The target is a Ref family recombination enhancement nuclease from Paraburkholderia, or possibly one domain of it: MSKPMTAAEKRYVDSCVRAGCVLCRYLRLGETPCLWHHQRTGQGKMRAKHTHGCGLCDLHHQFSGVGVHDMGRPQFFELYGISEVGLINLTRREFAHLLPAGDRDPIELPDWIGDEDTLEAAS

The starting design is an 82-residue minibinder: MSEEERRRRRRERYRRRKRERVKSRLVKHLLAMLLTPGRGREDQVREYLERLKSFSDKYFGEDFVDEVIKELEEALKKLKSQ

A model of the two together, with the target as the first chain:
């Protein structure tokens, strides 16, 4: 059974969404309306915390050919110069003040980002 | 017409529609950015499009970014002539 968001988690998520698409900001494309994108875990039934996400506009979210759900993880990183996890960490840094206590550490980047030899080793 | 040929034609239509939808969304986003007051808007848009151009044959096919640029220029001219 999924847990509902706490008040602190809801404030964080709402503030991030109100700020717009984090990828558009990173690319200096201005303020773009967005929805909350929850990190894809890629693993079984384990769920990411409610704060493991970022705001993404329709173009960068899905069903566009260039969104986070439309591309493989290495291809997305190659195209934009930042990964899904990188965007989530950028968001967590921008809104660190609003993150719940005990939920302020950055999420570890995938091994393949820090080493060019691992960029092709997506599983 | 064979079933294989029907499937190929459906896939081609899907890819064409997807390409046009991405182009339309991209033109809309970049046009809104270009119309917003501020420094460096054209340079920012150019840099974004140059990123896409380096991978365009992987995702959207040849000439995609050129088509986006053309549509952006046409839209800007139309708006500024009002």
């Amino acid at each position: 059974m999924s847990k509902p968001m706490t008040a602190a988690e809801k404030r964080y998520v709402d503030s991030c969404v109100r700020a717009g698409c984090v990828l558009c900001r990173y690319l200096r494309l201005g303020e773009t309306p967005c929805l909350w994108h929850h990190q894809r875990t890629g693993q079984g039934k384990m769920r990411a915390k409610h704060t493991h996400g970022c705001g993404l506009c329709d173009l960068h979210h899905q069903f566009s050919g260039v969104g986070v759900h439309d591309m493989g993880r290495p291809q997305f990183f190659e195209l934009y110069g930042i990964s899904e996890v990188g965007l989530i960490n950028l968001t967590r840094r921008e809104f660190a003040h609003l993150l719940p206590a005990g939920d302020r550490d950055p999420i570890e980047l995938p091994d393949w980002i820090g080493d060019e030899d691992t960029l092709e080793a997506a599983s | 017409m064979s079933e294989e040929e029907r499937r190929r034609r459906r896939r081609e239509r899907y890819r064409r529609r997807k390409r046009e939808r991405v182009k339309s969304r991209l033109v809309k986003h970049l046009l809104a950015m270009l119309l917003t007051p501020g420094r460096g808007r054209e340079d920012q848009v150019r840099e974004y499009l140059e990123r896409l151009k380096s991978f365009s044959d992987k995702y959207f096919g040849e000439d995609f970014v050129d088509e986006v640029i053309k549509e952006l220029e046409e839209a800007l001219k139309k708006l500024k002539s009002q």

The site combines nonpolar target side chains, including L27, L29, L59, V66, M71 and L79, with polar H60 and the loop backbone from Q62 to G65. The binder's first two helices lie against it. All structures and binding changes described here are computational predictions, unconfirmed by measurement. Each mutant is compared with the parent sequence, the best design up to that point, and residues belong to the binder unless assigned to the target.

The first mutant is R21K/R25Q/R51D/L52V. In helix 1, R21 grazes target F63 and R25 hydrogen-bonds to its backbone. In helix 2, R51 rests on target L27 and bonds to the backbone of target Y80, while L52 meets target L79. Versus the parent sequence, the mutant is predicted to bind worse. No reliable pose emerges, but the shorter side chains may fall short of their partners.

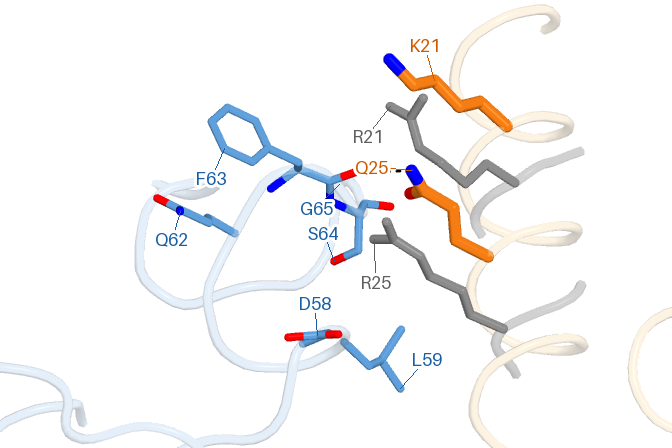
R25Q and R21K near target Q62, F63 and S64, with old side chains gray, new ones orange and target residues blue. These views use one predicted model apiece and draw its polar contacts as dashes; a bond that most other predictions lack is treated as absent in the text.

K18V/Y59A changes a helix 1 lysine that skims target G65 and a helix 2 tyrosine lying against target M71 and Q75. According to the structural model, the pair decreases binding. The binder's placement becomes uncertain, plausibly because alanine cannot cover the surface that the ring does.

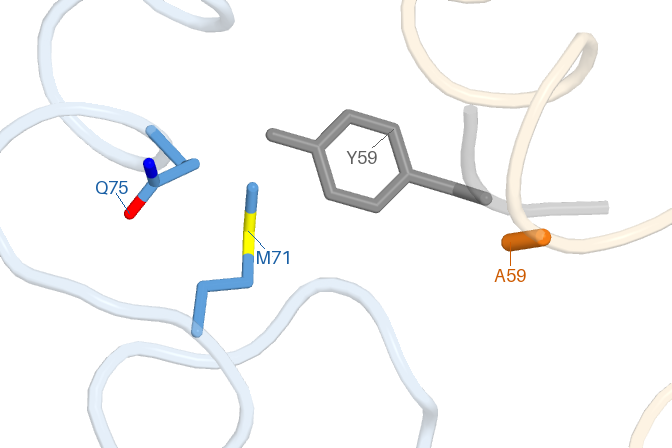
Y59A overlaid on the parent pose, beside target M71 and Q75.

L26E/K58F/Y59H alters the same tyrosine, along with L26 in helix 1, which lightly touches target L59, and K58, which forms a salt bridge with target E78. This mutant is expected to lose affinity. Its contacts cannot be assigned, though a carboxylate beside a leucine and a forfeited ion pair are both possible costs.

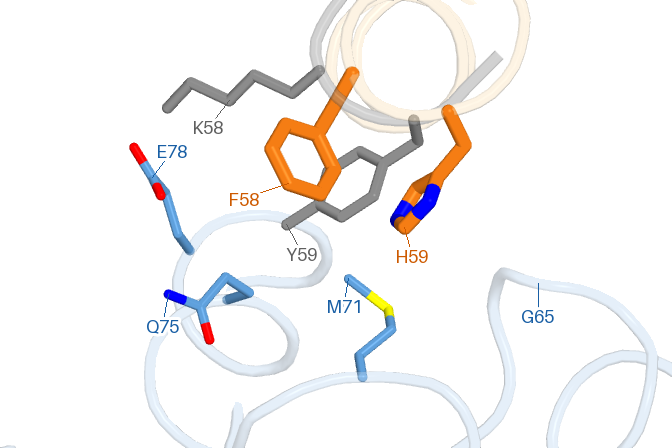
Y59H and K58F overlaid on the parent pose, near target M71, Q75 and E78.

K18V/Q44L/F55M combines the peripheral K18 with two helix 2 positions: Q44 lies against target R28, and F55 against target E78 and L79. There is reason to expect that these mutations make binding weaker. The model settles on no clear arrangement, perhaps because flexible methionine substitutes poorly for a flat ring.

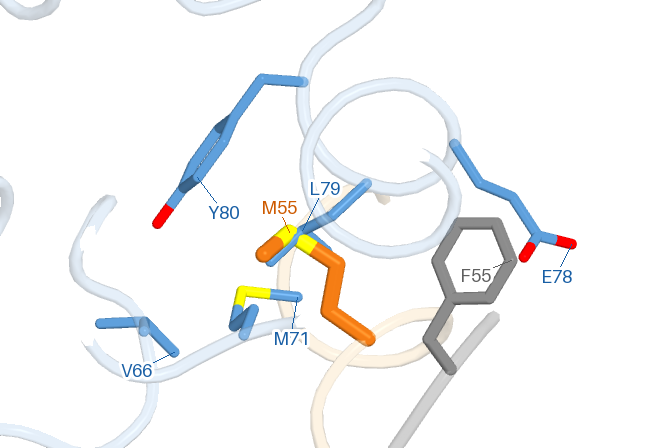
F55M overlaid on the parent pose, among target V66, M71, E78 and L79.

M33I/F55Y changes that ring together with M33, a helix 1 contact for target L29. Versus the parent sequence, it is predicted to bind far better, and it becomes the new parent. I33 still meets target L29, while Y55 keeps target L79 and exchanges target E78 for V66 and M71. Elsewhere, R25 gains a hydrogen bond to the backbone of target Q62, Y48 and R51 add packing against target H60 and L79 respectively, and Y59 leaves target Q75. Both helices may be seated more snugly, but neither mutation can be credited alone.

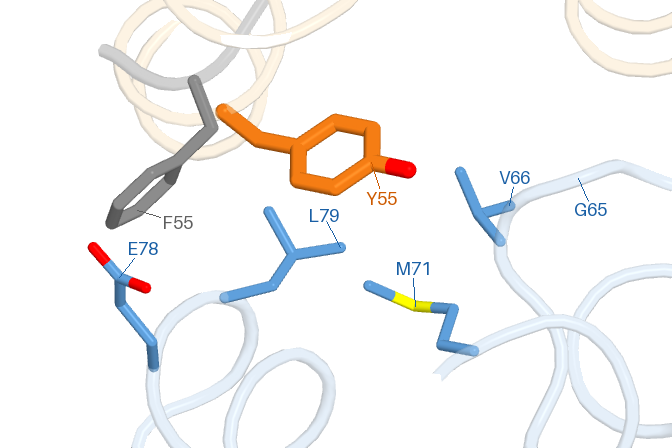
F55Y among target V66, M71, E78 and L79.

E5R/V45A involves E5 in helix 1, which has no lasting target contact, and V45 in helix 2, which only brushes target L29. According to the structural model, the pair greatly decreases binding. No dependable pose remains, and such sparse contacts do not explain so large a loss.

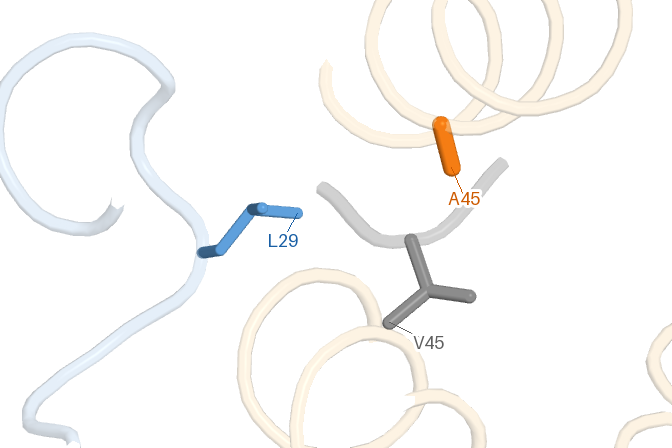
V45A beside target L29.

I33L/L52E/K58F replaces the partners of target L29, L79 and E78, respectively. The mutant is expected to lose a great deal of affinity. Its geometry is unresolved, but a likely burden is E52, since burying a charge against leucine strips away its water without compensation.

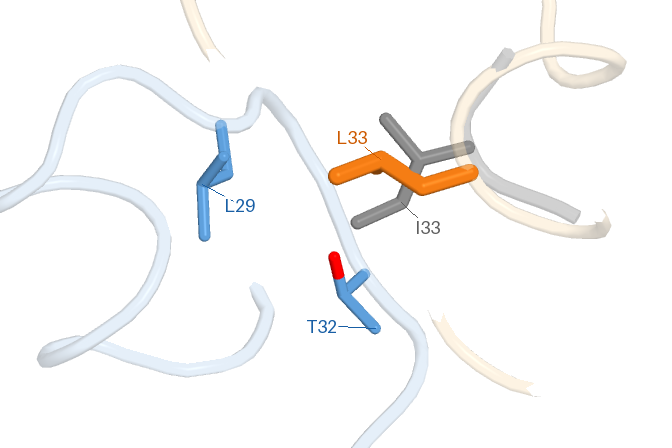
I33L overlaid on the parent pose, near target L29 and T32.

In E5R/Q44P/K77R, only Q44 has a steady partner, target R28; E5 and the helix 3 residue K77 have none. There is reason to expect that the combination makes binding stronger, and all three mutations are carried forward. P44 still lies against target R28, and neither arginine finds a lasting contact. The contacts leave the gain unexplained, although proline might stiffen the early part of helix 2. That E5R is tolerated here casts suspicion on V45A in the earlier pair.

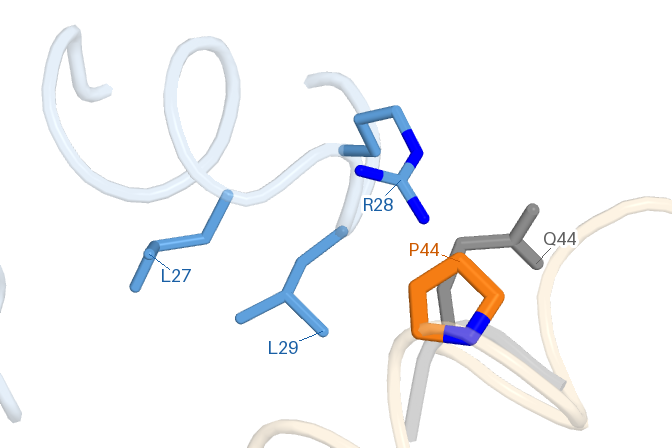
Q44P beside target L27, R28 and L29.

R25M/L26I changes neighbors in helix 1. R25 now hydrogen-bonds to the target backbone at D58, Q62 and F63 and leans on target F63 and S64, while L26 presses against target L59. Versus the parent sequence, the mutant is predicted to bind about equally well, and it is not retained. M25 keeps only target S64, and I26 scarcely reaches target L59. R21 picks up a bond to the backbone of target F63, which may offset part of the loss. R51 also moves from target L79 to L27, and E47 loses a salt bridge with target R28.

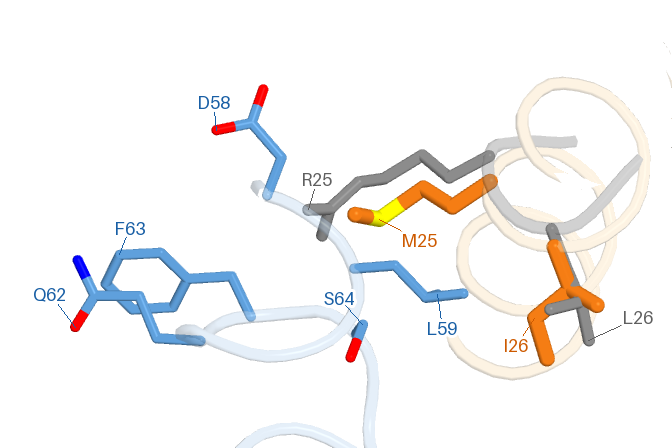
R25M and L26I near target D58, L59, F63 and S64.

H29Y/Y55V changes a helix 1 histidine nestled against target T32, C57 and L59, and the tyrosine resting on target M71. According to the structural model, the pair decreases binding. Y29 contacts target C24, L29, L59 and H60, and V55 shifts to target E78 and L79. K58, Y59 and F60 gain contacts, but V22 leaves target S64 and R25 loses its bonds to target D58 and Q62. Enlarging one side chain while shrinking the other may tilt the binder away from the target loop.

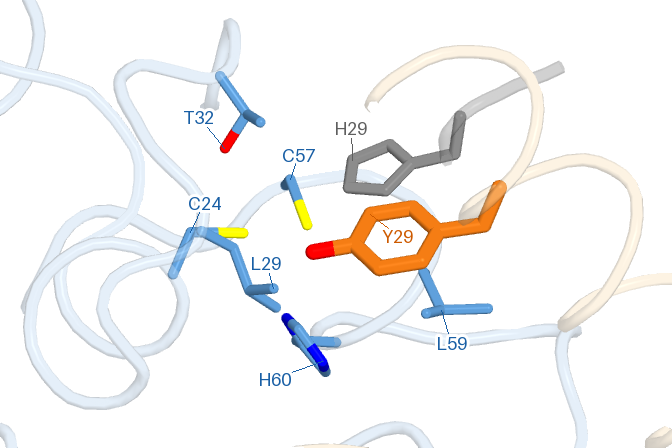
H29Y among target C24, L29, T32, C57, L59 and H60.

R25T/I33Y/R51V/F60N spans both helices. Besides the backbone bonds of R25, it involves those of R51 to target L79 and Y80, the packing of I33 against target L29 and T32, and that of F60 against target G65. The mutant is expected to suffer a large loss of affinity. No clear complex forms in the model. Valine cannot replace arginine's hydrogen bonds and tyrosine may crowd position 33, but the effects cannot be separated.

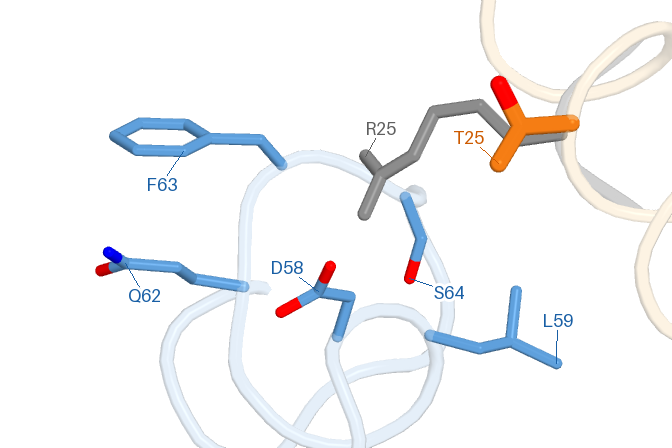
R25T overlaid on the parent pose, near target D58, Q62 and F63.

R25K/Y48F/L52E/F60E revisits R25, L52 and F60 and adds Y48 in helix 2, which lies among target L27, L29, L59 and H60 and hydrogen-bonds to that histidine. There is reason to expect that the set makes binding much weaker. The pose is again indeterminate. Phenylalanine lacks the bonding hydroxyl, and the glutamates probably fit poorly where nonpolar side chains meet target L79 and G65.

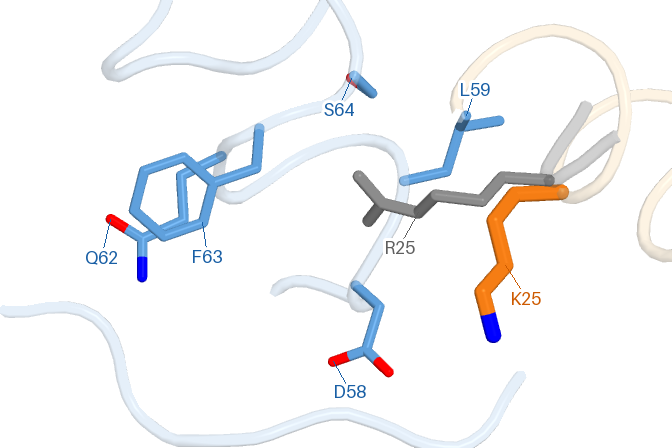
R25K overlaid on the parent pose, near target D58, Q62 and F63.

E12R/V22A/R25M/T36R changes the backbone-bonding R25 and nearby V22, which touches target S64. E12 in helix 1 and T36 in the following loop have no steady partners. Versus the parent sequence, the mutant is predicted to bind far better, and it takes over as parent. A22 retains target S64, M25 lies along target D58, L59, F63 and S64, and R36 reaches target E31, packing against it and bonding to its backbone. R21 settles against target F63, while R51 loses its bond to target Y80. Since R25M brings no predicted gain when paired with L26I, the benefit may come from the new loop contact, or from methionine fitting better between A22 and L26.

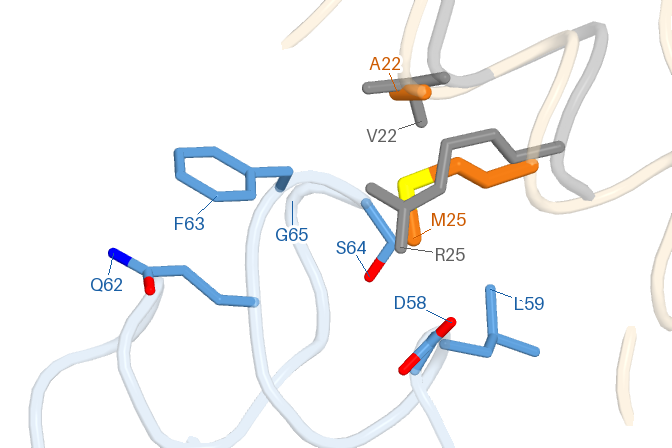
R25M and V22A near target D58, L59, F63 and S64.

E3R/Y14E/V45A alters two helix 1 residues without regular target contacts, and the valine at the edge of target L29. According to the structural model, it decreases binding. A45 still grazes target L29, but the loop residue R41 loses its hold on that leucine. Both mutants containing V45A fare worse, suggesting that valine supports the local structure, though neither isolates it.

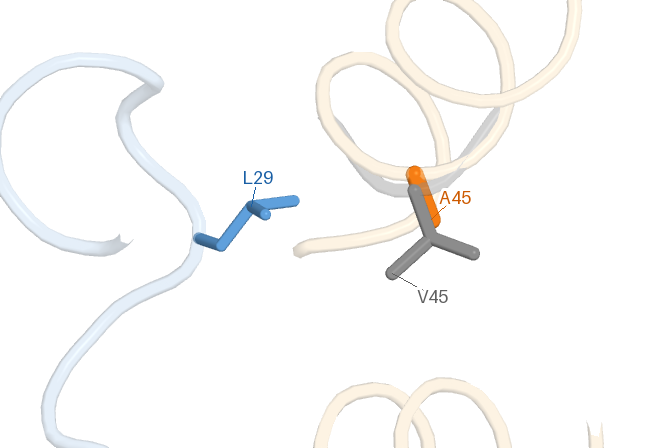
V45A next to target L29.

Y48E/R51H replaces the tyrosine bonded to target H60 and the arginine that lies over target L79 and Y80, bonding to the backbone of the former. The mutant is expected to lose affinity sharply. It cannot be placed with confidence. Glutamate probably suits the leucines around position 48 badly, and histidine lacks arginine's reach.

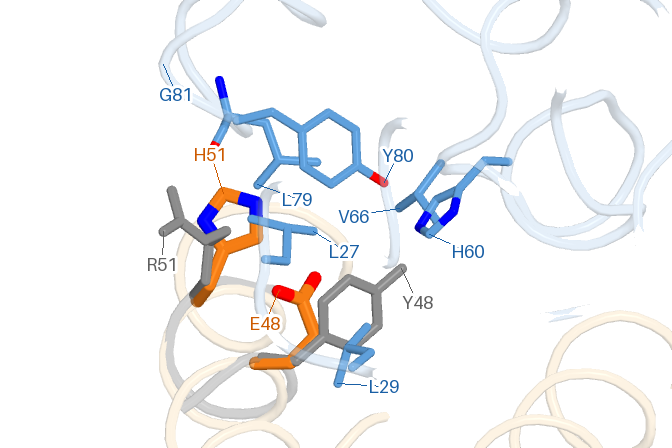
Y48E and R51H overlaid on the parent pose, near target L27, L29, H60, L79 and Y80.

H29L/Y48H changes the same tyrosine along with H29, now against target T32 and L59. There is reason to expect that the pair makes binding far weaker. No trustworthy pose is available, but a smaller, more polar ring at 48 may cover the target leucines poorly, and H29L may add its own cost.

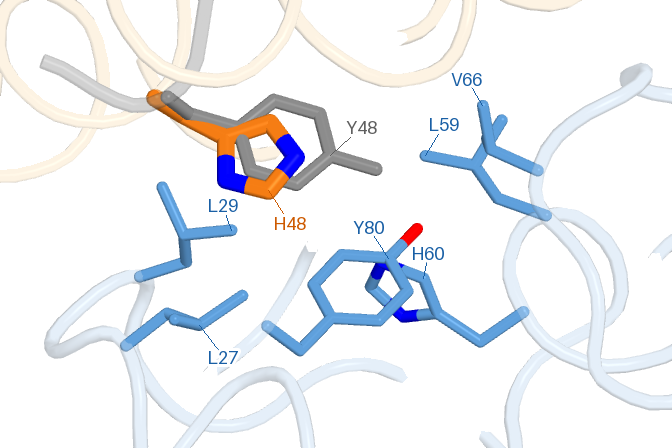
Y48H overlaid on the parent pose, among target L27, L29, L59 and H60.

The best design overall, predicted to bind far better than the start, carries E5R/E12R/V22A/R25M/M33I/T36R/Q44P/F55Y/K77R: MSEERRRRRRRRRYRRRKRERAKSMLVKHLLAILLRPGRGREDPVREYLERLKSYSDKYFGEDFVDEVIKELEEALRKLKSQ

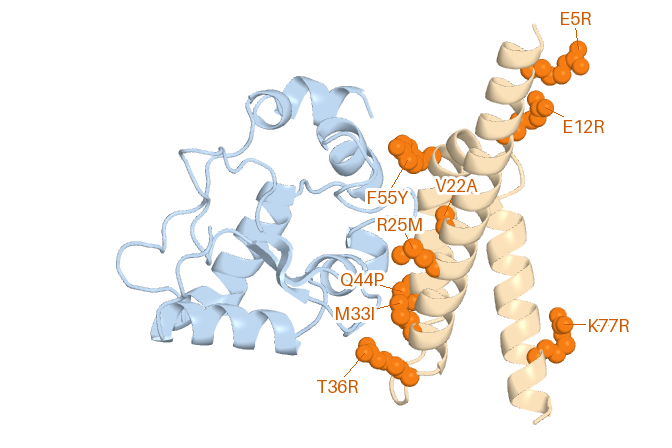
The final complex, with the target pale blue, the binder pale orange and side chains that differ from the start as orange spheres.

The predictions favor a largely nonpolar interface with well-placed hydrogen bonds. On helix 2, they favor tyrosine at 48 among the target leucines and bonded to target H60, arginine at 51 reaching the target backbone, and L52 and Y55 over the patch formed by target V66, M71 and L79. F60 covers target S64 and G65, while P44 and the acidic E47 engage target R28. On helix 1, the preferred combination is a small A22 with M25, L26 and H29 around target L59 and S64, and I33 against target L29, followed by a loop arginine at 36 for target E31.

The predictions disfavor acidic residues at 26, 48, 51, 52 and 60, nonaromatic residues at 55, replacement of H29 or Y48, and trimming V45. Because every mutant carries several changes, these preferences are firmer for the combinations than for any single residue.